# Designing an antibody Fv against catenin alpha like 1

The target is catenin alpha like 1, from Amniota: MAASSGPAGVGGAGPSGFAFDSGLEIKTRSVEQTLLPLVSQITTLINHKDNTKKSDKTLQAIQRVGQAVNLAVGRFVKVGEAIANENWDLKEEINVACIEAKQAGETIAALTDISSLNHTESDGQITIFTDKTGVIKAARLLLSSVTKVLLLADRVVIKQIITSRNKRIIIYNLRKNS

The starting Fv, numbered sequentially along each chain: VH: EVQLQESGAELMKPGASVKISCKATGYTITDDDAEWIKQRPGHSLEWIGEIETDVGSAYYNEKVKGKVTFTADASSNTAYMQLSSLTSEDSAVYYCARGLFVFDYWGQGTTLTVSS VL: DIELTQSPATLSVTPGDSVSLSCRASQSVKSYLHWYQQKSHESPRLLIKYAKYTQSGIPSRFSGSGSGTDFTLSINSVETEDFGVYFCQQSSAFPPTFGGGTKLDIK

In silico complex, binder last:
Amino acid sequence: MAASSGPAGVGGAGPSGFAFDSGLEIKTRSVEQTLLPLVSQITTLINHKDNTKKSDKTLQAIQRVGQAVNLAVGRFVKVGEAIANENWDLKEEINVACIEAKQAGETIAALTDISSLNHTESDGQITIFTDKTGVIKAARLLLSSVTKVLLLADRVVIKQIITSRNKRIIIYNLRKNS
Amino acid sequence: EVQLQESGAELMKPGASVKISCKATGYTITDDDAEWIKQRPGHSLEWIGEIETDVGSAYYNEKVKGKVTFTADASSNTAYMQLSSLTSEDSAVYYCARGLFVFDYWGQGTTLTVSS
Amino acid sequence: DIELTQSPATLSVTPGDSVSLSCRASQSVKSYLHWYQQKSHESPRLLIKYAKYTQSGIPSRFSGSGSGTDFTLSINSVETEDFGVYFCQQSSAFPPTFGGGTKLDIK
């Protein structure tokens, strides 16, 4: 299944404008805005490949977008890992989602690399997409894992807001001296 | 809760065909691919292939090319695997599974016995 | 296809023992290796994903380690419900493949 363009329905939007750690939300939202268009672009380029030879220009575009996806995923994973290191109760969940995203990005880059897709017996353009299932699975894993990281980042922000409110309630009650 | 319920055990003769079902509950089957895994007695697990349940596209391990056919029915929330031209080498437990590269939800398995 | 070789093939232990199960890949699978438990007459159950991350609901006595080609599943203080067969599975290269399994028998 190809990723839908602008998958805001997948839960891309976190709590806006009220993040207790707005730096974390801004960083994750910025990477999401960069990453999702690239994933949409690679799925579109791959779908135009079915049973049809592609020009060298199109194959180079596929490779370039695959590399761009992997680089963007790398930056996204670094942000996710930083969030995980500061949030012990969500650390394992965030780290697993980050590894899933990392694997997906690496797989997309590997399967779209022209040199790794060449075949000794046939036109290399045709053989490039004999692993179409692998690319589609990697794209699905990427979208799923990025969504998990974004949802977990939102939970971190919500937890920080609740904790801050609870501290204010405790301080208020202490001042009142019952 | 996600569950995968497979059809019951089958006793078949060589040359016959059989269709194994995998009904999903706790999620909509068209939201994820359905995976099929074979386990012969005393052997390890072997990935058979998958079906993109939303569009009906199926992908098979080369080792089973021509032996199996995958289908899915969104209205019954069920995936199917049909095996044809059965031989004793097809005697195994067949699992359906869900998961992307890691199989975290498995059916209970369908035992297929092929004997004359 | 990437081959996964598991050792030992069979391991007999007394409850309370600690054990290590080995999985060796024919080429690097990075950290993309997963462990399953299969008890008698049951379907496989995911234990460890991505070499070291324990699946939700799995007891803490199970742990995983390794990267590249060499991986280990450790069970600290084996319990009677732990006997069965353990499989490793790689997702680094298509198609996914499984090891031959290690049977954990309780004396």

Every structure and binding change here is a computational prediction, not an observation.

## Trial 1

Q: Compared with the starting design, our first reference, do VH Glu50 to Asp, VH Phe101 to Tyr, VL Ser31 to Ala and VL Tyr50 to Leu improve binding?

A: No, predicted binding declines, and the complex cannot be modelled reliably. In the reference, VH Glu50 in CDR-H2 forms a salt bridge with target Lys137, which a shorter Asp may struggle to reach. VL Tyr50 in CDR-L2 covers target Val96, Ile99 and Glu100 and hydrogen-bonds to Gln103, a bond Leu's side chain cannot make. Either loss could matter.

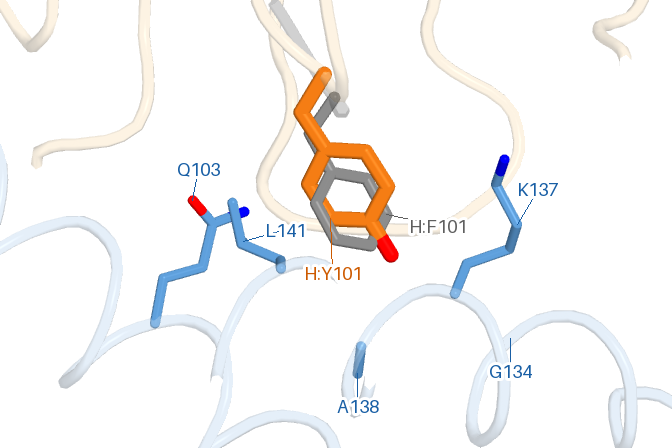
VH Phe101 to Tyr near target Gln103, Lys137 and Leu141, with the old side chain gray, the new one orange and target residues blue. Only one of the repeated predictions is pictured each time, with dashes for its possible hydrogen bonds; the text counts only contacts that most of the models share.

## Trial 2

Q: What is your verdict on VH Glu52 to Pro, VH Asp54 to Asn, VL Tyr53 to Gln and VL Phe94 to His: help, hindrance or neither?

A: A major hindrance, the prediction says, with no dependable pose. Asn lacks the charge that pairs VH Asp54 with target Arg140, and Pro may distort CDR-H2. Gln also removes the CDR-L2 ring lying across target Glu92, Asn95, Val96 and Ile99. The blame cannot be divided.

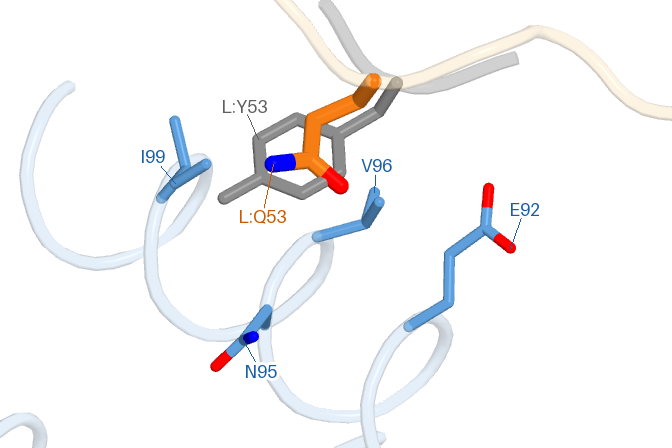
VL Tyr53 to Gln beside target Glu92, Asn95, Val96 and Ile99.

## Trial 3

Q: Might a variant with VH Glu52 to Met, VH Tyr59 to Ile, VH Phe101 to Ala and VL Tyr32 to Gln bind more poorly?

A: Yes, much poorer binding is expected, and its placement is uncertain. Aromatic rings disappear from across the interface: VH Tyr59 against target Thr133, VH Phe101 against Leu141, and VL Tyr32 against Gln103. The smaller replacements probably leave gaps.

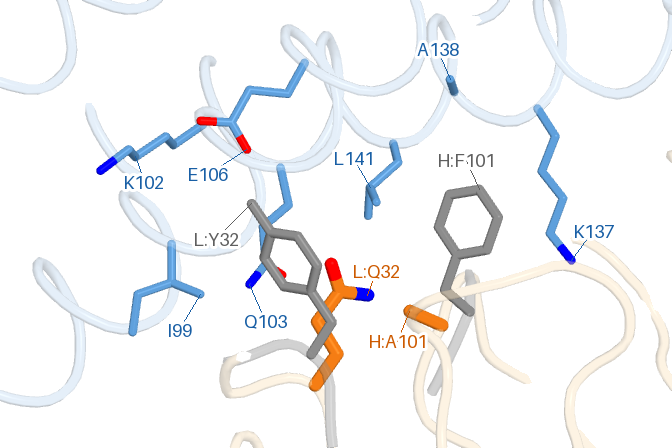
VL Tyr32 to Gln and VH Phe101 to Ala, with target Gln103, Glu106 and Leu141.

## Trial 4

Q: After VL Tyr32 to Val alone, does the Fv bind more or less avidly?

A: Far less avidly, by prediction, with no convincing complex. This CDR-L1 tyrosine rests against target Gln103 and hydrogen-bonds to Glu106. Short, nonpolar Val offers neither the broad ring nor the hydroxyl. Here the loss belongs to one swap, which might also explain much of trial 3.

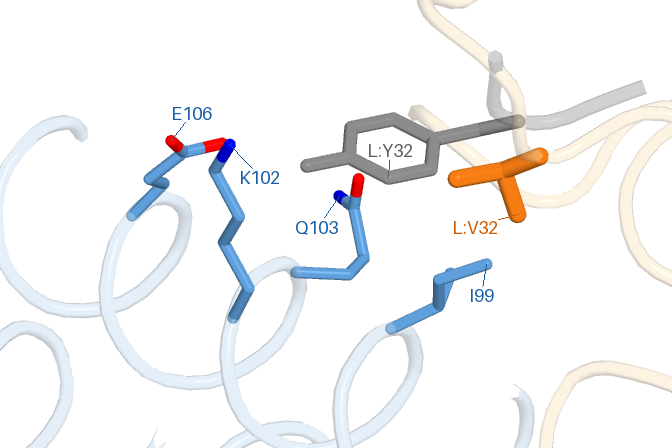
VL Tyr32 to Val near target Ile99, Gln103 and Glu106.

## Trial 5

Q: Do VH Thr30 to Tyr, VH Glu35 to Gln, VH Phe101 to Tyr and VL Tyr53 to Ile impair binding?

A: Yes, predicted binding is badly impaired, and no firm pose emerges. In CDR-H1, Thr30 has no regular target contact, while Glu35 only grazes target Lys137, though its charge may still count. Ile is hydrophobic, but probably cannot cover the stretch of helix that VL Tyr53 spans.

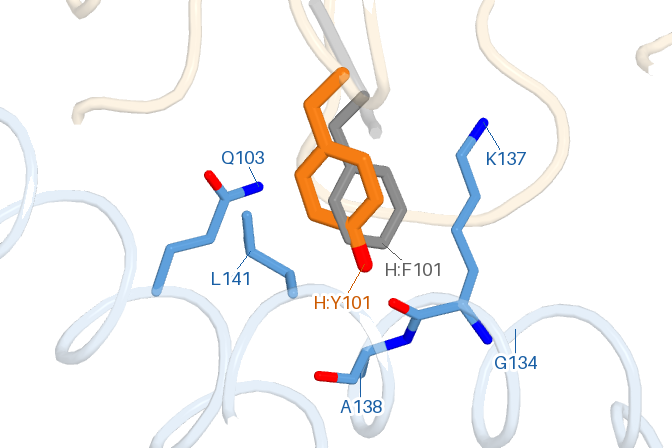
VH Phe101 to Tyr among target Gln103, Lys137, Ala138 and Leu141.

## Trial 6

Q: Is binding impaired by VH Glu52 to Leu and VH Val55 to Tyr?

A: Not at all; predicted binding is enhanced, and this becomes the reference. Glu52 lies against target Arg140, whereas Leu52 settles on Thr133 and Ile136. Val55 has no lasting contact, but the longer Tyr55 reaches target Ile136 too. Together these CDR-H2 swaps appear to bury a hydrophobic patch, though their shares are unknown. VL Tyr50 also gains packing against target Gln103.

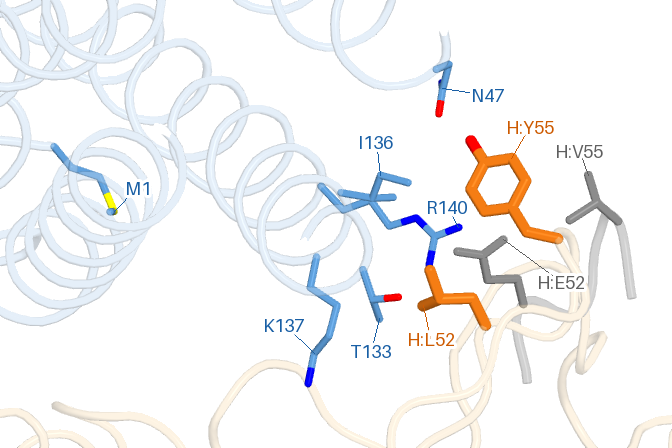
VH Glu52 to Leu and VH Val55 to Tyr near target Thr133, Ile136 and Arg140.

## Trial 7

Q: Against the reference, do VH Glu35 to Leu, VH Ser57 to Asn, VH Gly99 to Leu and VL Tyr32 to Arg improve binding?

A: No, predicted binding falls steeply, and the pose is unreliable. VH Glu35 now forms a salt bridge with target Lys137, which Leu cannot, and Leu99 may crowd that same lysine. Arg could in principle pair with target Glu106, but it sacrifices the VL Tyr32 ring on Ile99 and Gln103.

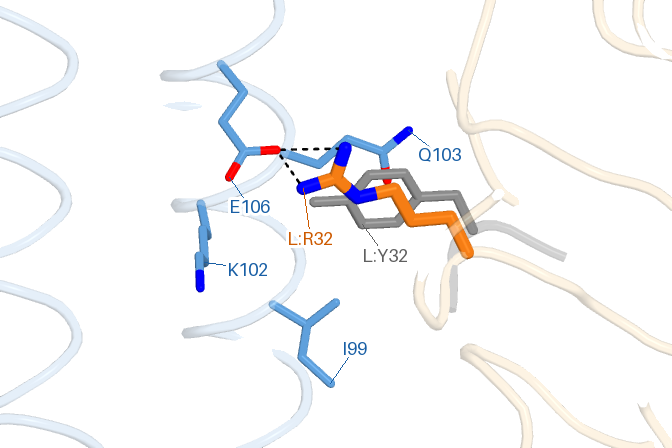
VL Tyr32 to Arg beside target Ile99, Gln103 and Glu106.

## Trial 8

Q: Is VH Leu100 to Gly a help, a hindrance or neither?

A: A predicted help, so it joins the reference. Leu100 in CDR-H3 leans on target Leu141; Gly gives that up and hydrogen-bonds to Lys137 through its backbone. Shedding the side chain may let the loop bend or approach more closely. The gain comes even though VH Glu35 loses its salt bridge to that lysine.

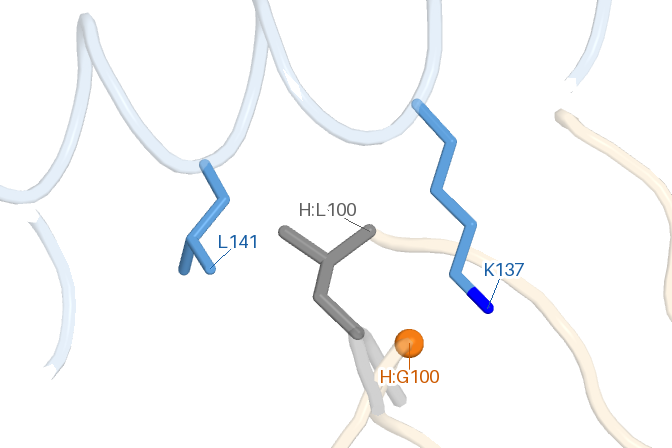
VH Leu100 to Gly, with target Lys137 and Leu141.

## Trial 9

Q: Should we expect poorer binding from VH Ala34 to Ile and VL Phe94 to Leu?

A: No; predicted binding is similar, and the reference stands. Neither position holds a steady target contact before or after, since Phe94 in CDR-L3 has already left target Thr133. VL Lys49, in the framework, slips off target Val96 at no evident cost.

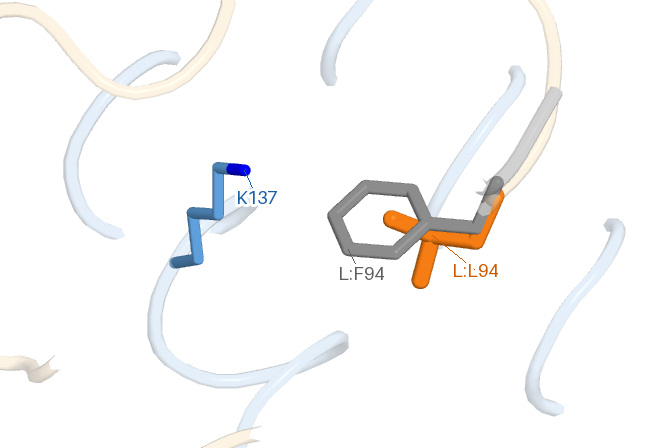
VL Phe94 to Leu, with target Lys137.

## Trial 10

Q: After VH Glu50 to Asp, VH Tyr59 to Ser, VL Tyr50 to Gly and VL Tyr53 to Arg, is binding more or less avid?

A: Much less avid, the model suggests, and it finds no trustworthy pose. Both CDR-L2 rings vanish from the target helix around Ile99, probably stripping away much of VL's grip. VH meanwhile shortens an acid paired with target Lys137 and loses its ring on Thr133.

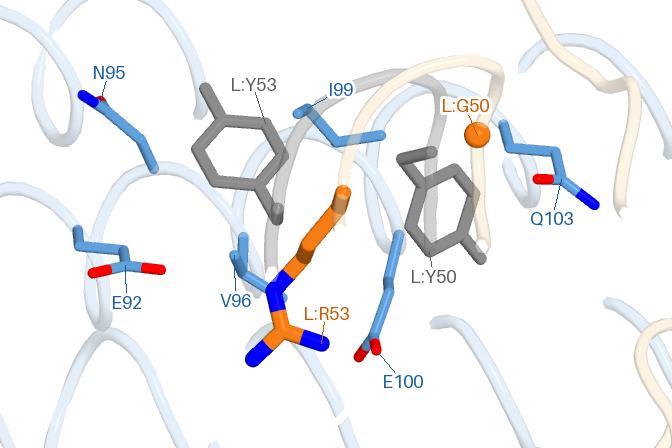
VL Tyr53 to Arg and VL Tyr50 to Gly along target Glu92, Val96, Ile99 and Gln103.

## Trial 11

Q: Does VH Phe101 to Tyr, on its own, impair binding?

A: No; predicted binding is left intact, and the reference is unchanged. Either CDR-H3 ring sits against target Gln103, Lys137 and Leu141, so the hydroxyl seems merely tolerated. Elsewhere, VL Lys30 gains packing on target Glu106 while VH Leu52 loses it on Ile136. The other swaps therefore look likelier culprits in trials 1 and 5, although the background differs.

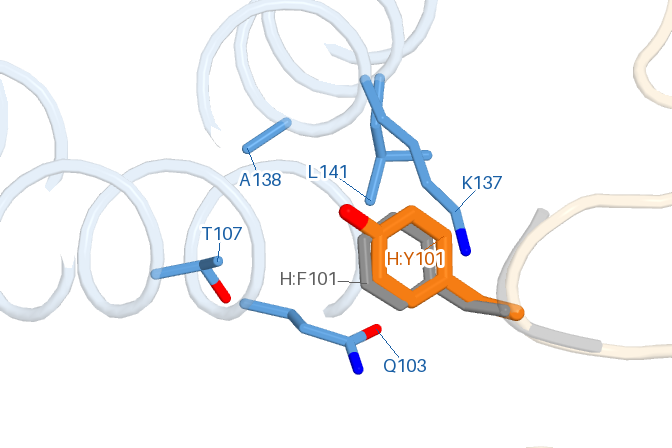
VH Phe101 to Tyr, with target Gln103, Thr107, Lys137 and Leu141.

## Trial 12

Q: Is binding impaired by VH Leu52 to Tyr, VH Tyr55 to Arg, VL Tyr32 to Phe and VL Phe94 to Leu?

A: Yes, severely in the prediction, which yields no secure pose. Tyr may be too bulky where VH Leu52 fits against target Thr133, Ile136 and Lys137. Arg55 puts a positive charge where the old ring meets target Ile136 and Arg140. Phe32 keeps the ring but cannot hydrogen-bond to target Glu106. Any of these could contribute.

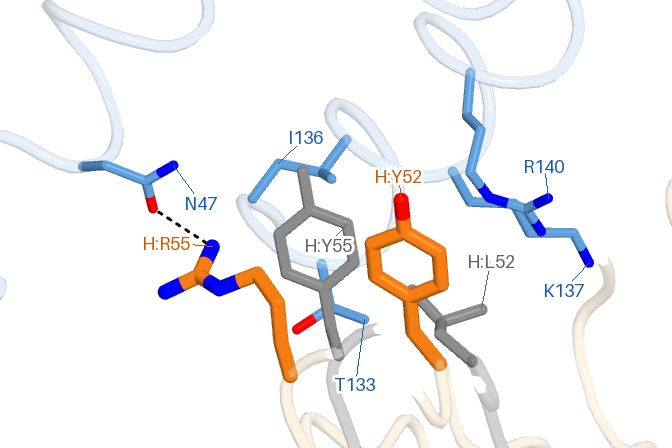
VH Leu52 to Tyr and VH Tyr55 to Arg near target Thr133, Ile136, Lys137 and Arg140.

## Trial 13

Q: Compared with the reference, do VL Lys30 to His and VL Tyr53 to Val improve binding?

A: No, predicted binding declines sharply, leaving the pose in doubt. Shorter and mostly uncharged, His is a poor substitute in the CDR-L1 salt bridge to target Glu106. Val is probably too small to span target Glu92 to Ile99. Gln, Ile, Arg and Val at VL 53 all accompany large losses, though always alongside other swaps.

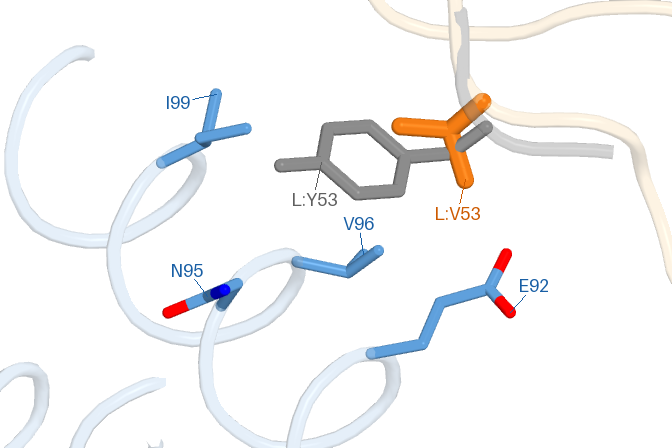
VL Tyr53 to Val beside target Glu92, Asn95, Val96 and Ile99.

## Trial 14

Q: What is your verdict on VH Ala58 to Thr, VH Tyr59 to Asp, VH Phe101 to Tyr and VL Ser91 to Phe?

A: A help, as modelled, and all four enter the reference. Where Ala58 only brushes target Thr133, Thr58 makes a backbone hydrogen bond to it. Asp59 still packs on that threonine, despite a potentially repulsive approach to target Asp131. Tyr101 retains the old contacts. Phe91 in CDR-L3 keeps the backbone hydrogen bond to target Gln103 but loses serine's side-chain one.

VH Glu35 also regains its salt bridge with target Lys137, and VL Lys30 packs against Glu106. The contacts show a trade-off, and no single swap can claim the gain.

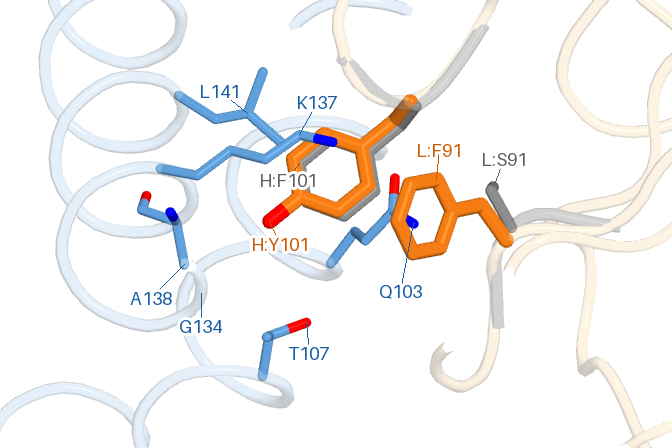
VH Phe101 to Tyr and VL Ser91 to Phe near target Gln103, Lys137 and Leu141.

## Trial 15

Q: Might VL Ala93 to Leu make binding poorer?

A: No; similar binding is expected, and the swap is not kept. Neither side chain at this CDR-L3 position engages the target consistently, so the added bulk seems to have nothing to grip.

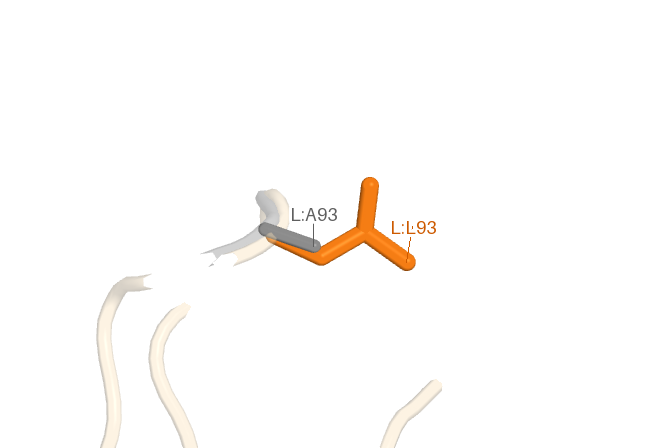
VL Ala93 to Leu, with no target residue close enough to draw.

## Trial 16

Q: With both VL Ala93 to Leu and VL Phe94 to Leu, is binding more or less avid?

A: Apparently neither; predicted binding looks unchanged, so the reference stays. Both positions lack steady target contacts before and after, in keeping with trials 9 and 15.

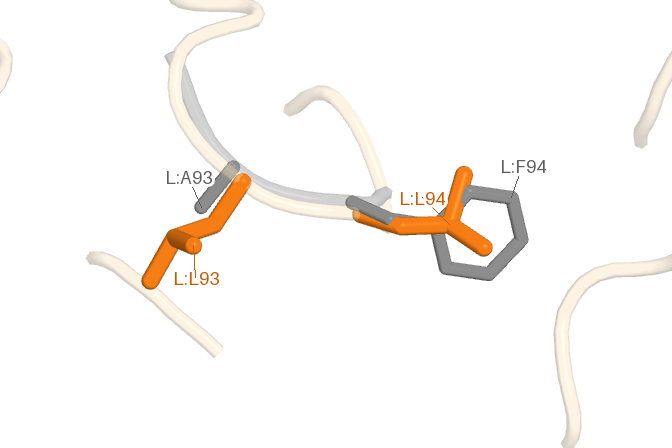
VL Phe94 to Leu and VL Ala93 to Leu, with no target residue near enough to show.

## Trial 17

Q: Do VH Leu52 to Asn and VH Gly100 to Ser impair binding?

A: Yes, predicted binding is impaired, and the reference holds. Ser100 preserves the backbone hydrogen bond to target Lys137. Polar Asn52, however, only skims target Ile136 and Arg140, where Leu nestles against Thr133, Ile136 and Lys137. VH Asp54 and Tyr55 lose their hold on target Arg140, and VL Lys30 its packing on Glu106. New contacts with target Lys137 from VH Asp33 and VL Phe91 do not compensate. Asn52 looks the likelier cause, though it is not tested alone.

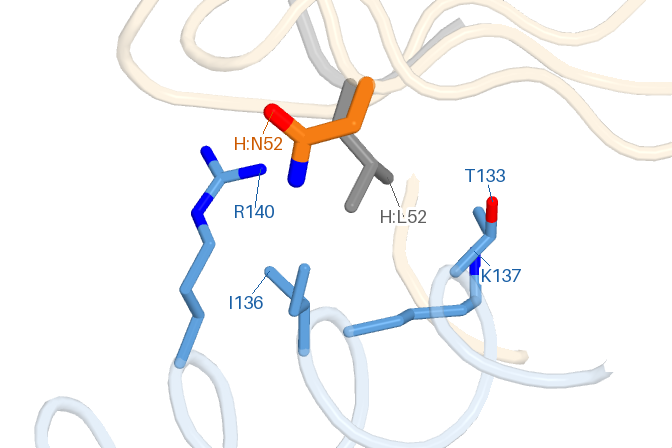
VH Leu52 to Asn among target Thr133, Ile136, Lys137 and Arg140.

## What this target wants

The best design comes from trial 14 and carries the swaps of trials 6, 8 and 14. It is predicted to bind far better than the start, with a confidently modelled interface.

Its sequence: VH: EVQLQESGAELMKPGASVKISCKATGYTITDDDAEWIKQRPGHSLEWIGEILTDYGSTDYNEKVKGKVTFTADASSNTAYMQLSSLTSEDSAVYYCARGGYVFDYWGQGTTLTVSS VL: DIELTQSPATLSVTPGDSVSLSCRASQSVKSYLHWYQQKSHESPRLLIKYAKYTQSGIPSRFSGSGSGTDFTLSINSVETEDFGVYFCQQFSAFPPTFGGGTKLDIK

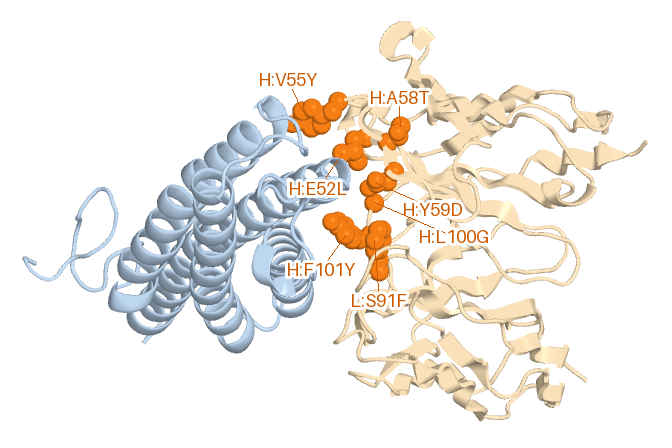
The final complex, target pale blue and binder pale orange, with side chains that differ from the start as orange spheres.

Along the target helix from Glu92 to Glu106, the predictions favor tyrosines at VL 32, 50 and 53, with the clearest evidence at 32. VL Lys30 supplies a positive partner for target Glu106.

Around target Lys137 and Arg140, they favor acids: VH Glu35 and Glu50 for the lysine, Asp33 and Asp54 for the arginine. Target Ile136 suits the hydrophobic pairing of VH Leu52 and Tyr55. CDR-H3 does well with Gly100, whose backbone meets target Lys137, and either Phe or Tyr at 101. VH Thr58, VH Asp59 and VL Phe91 are supported only as a group.

The predictions discourage replacing those VL tyrosines, shortening or neutralizing the VH acids that form salt bridges, and putting Asn at VH 52, though most of this evidence comes from combined swaps. Leucines at VL 93 and 94, which make no steady contact with the target, offer no predicted gain.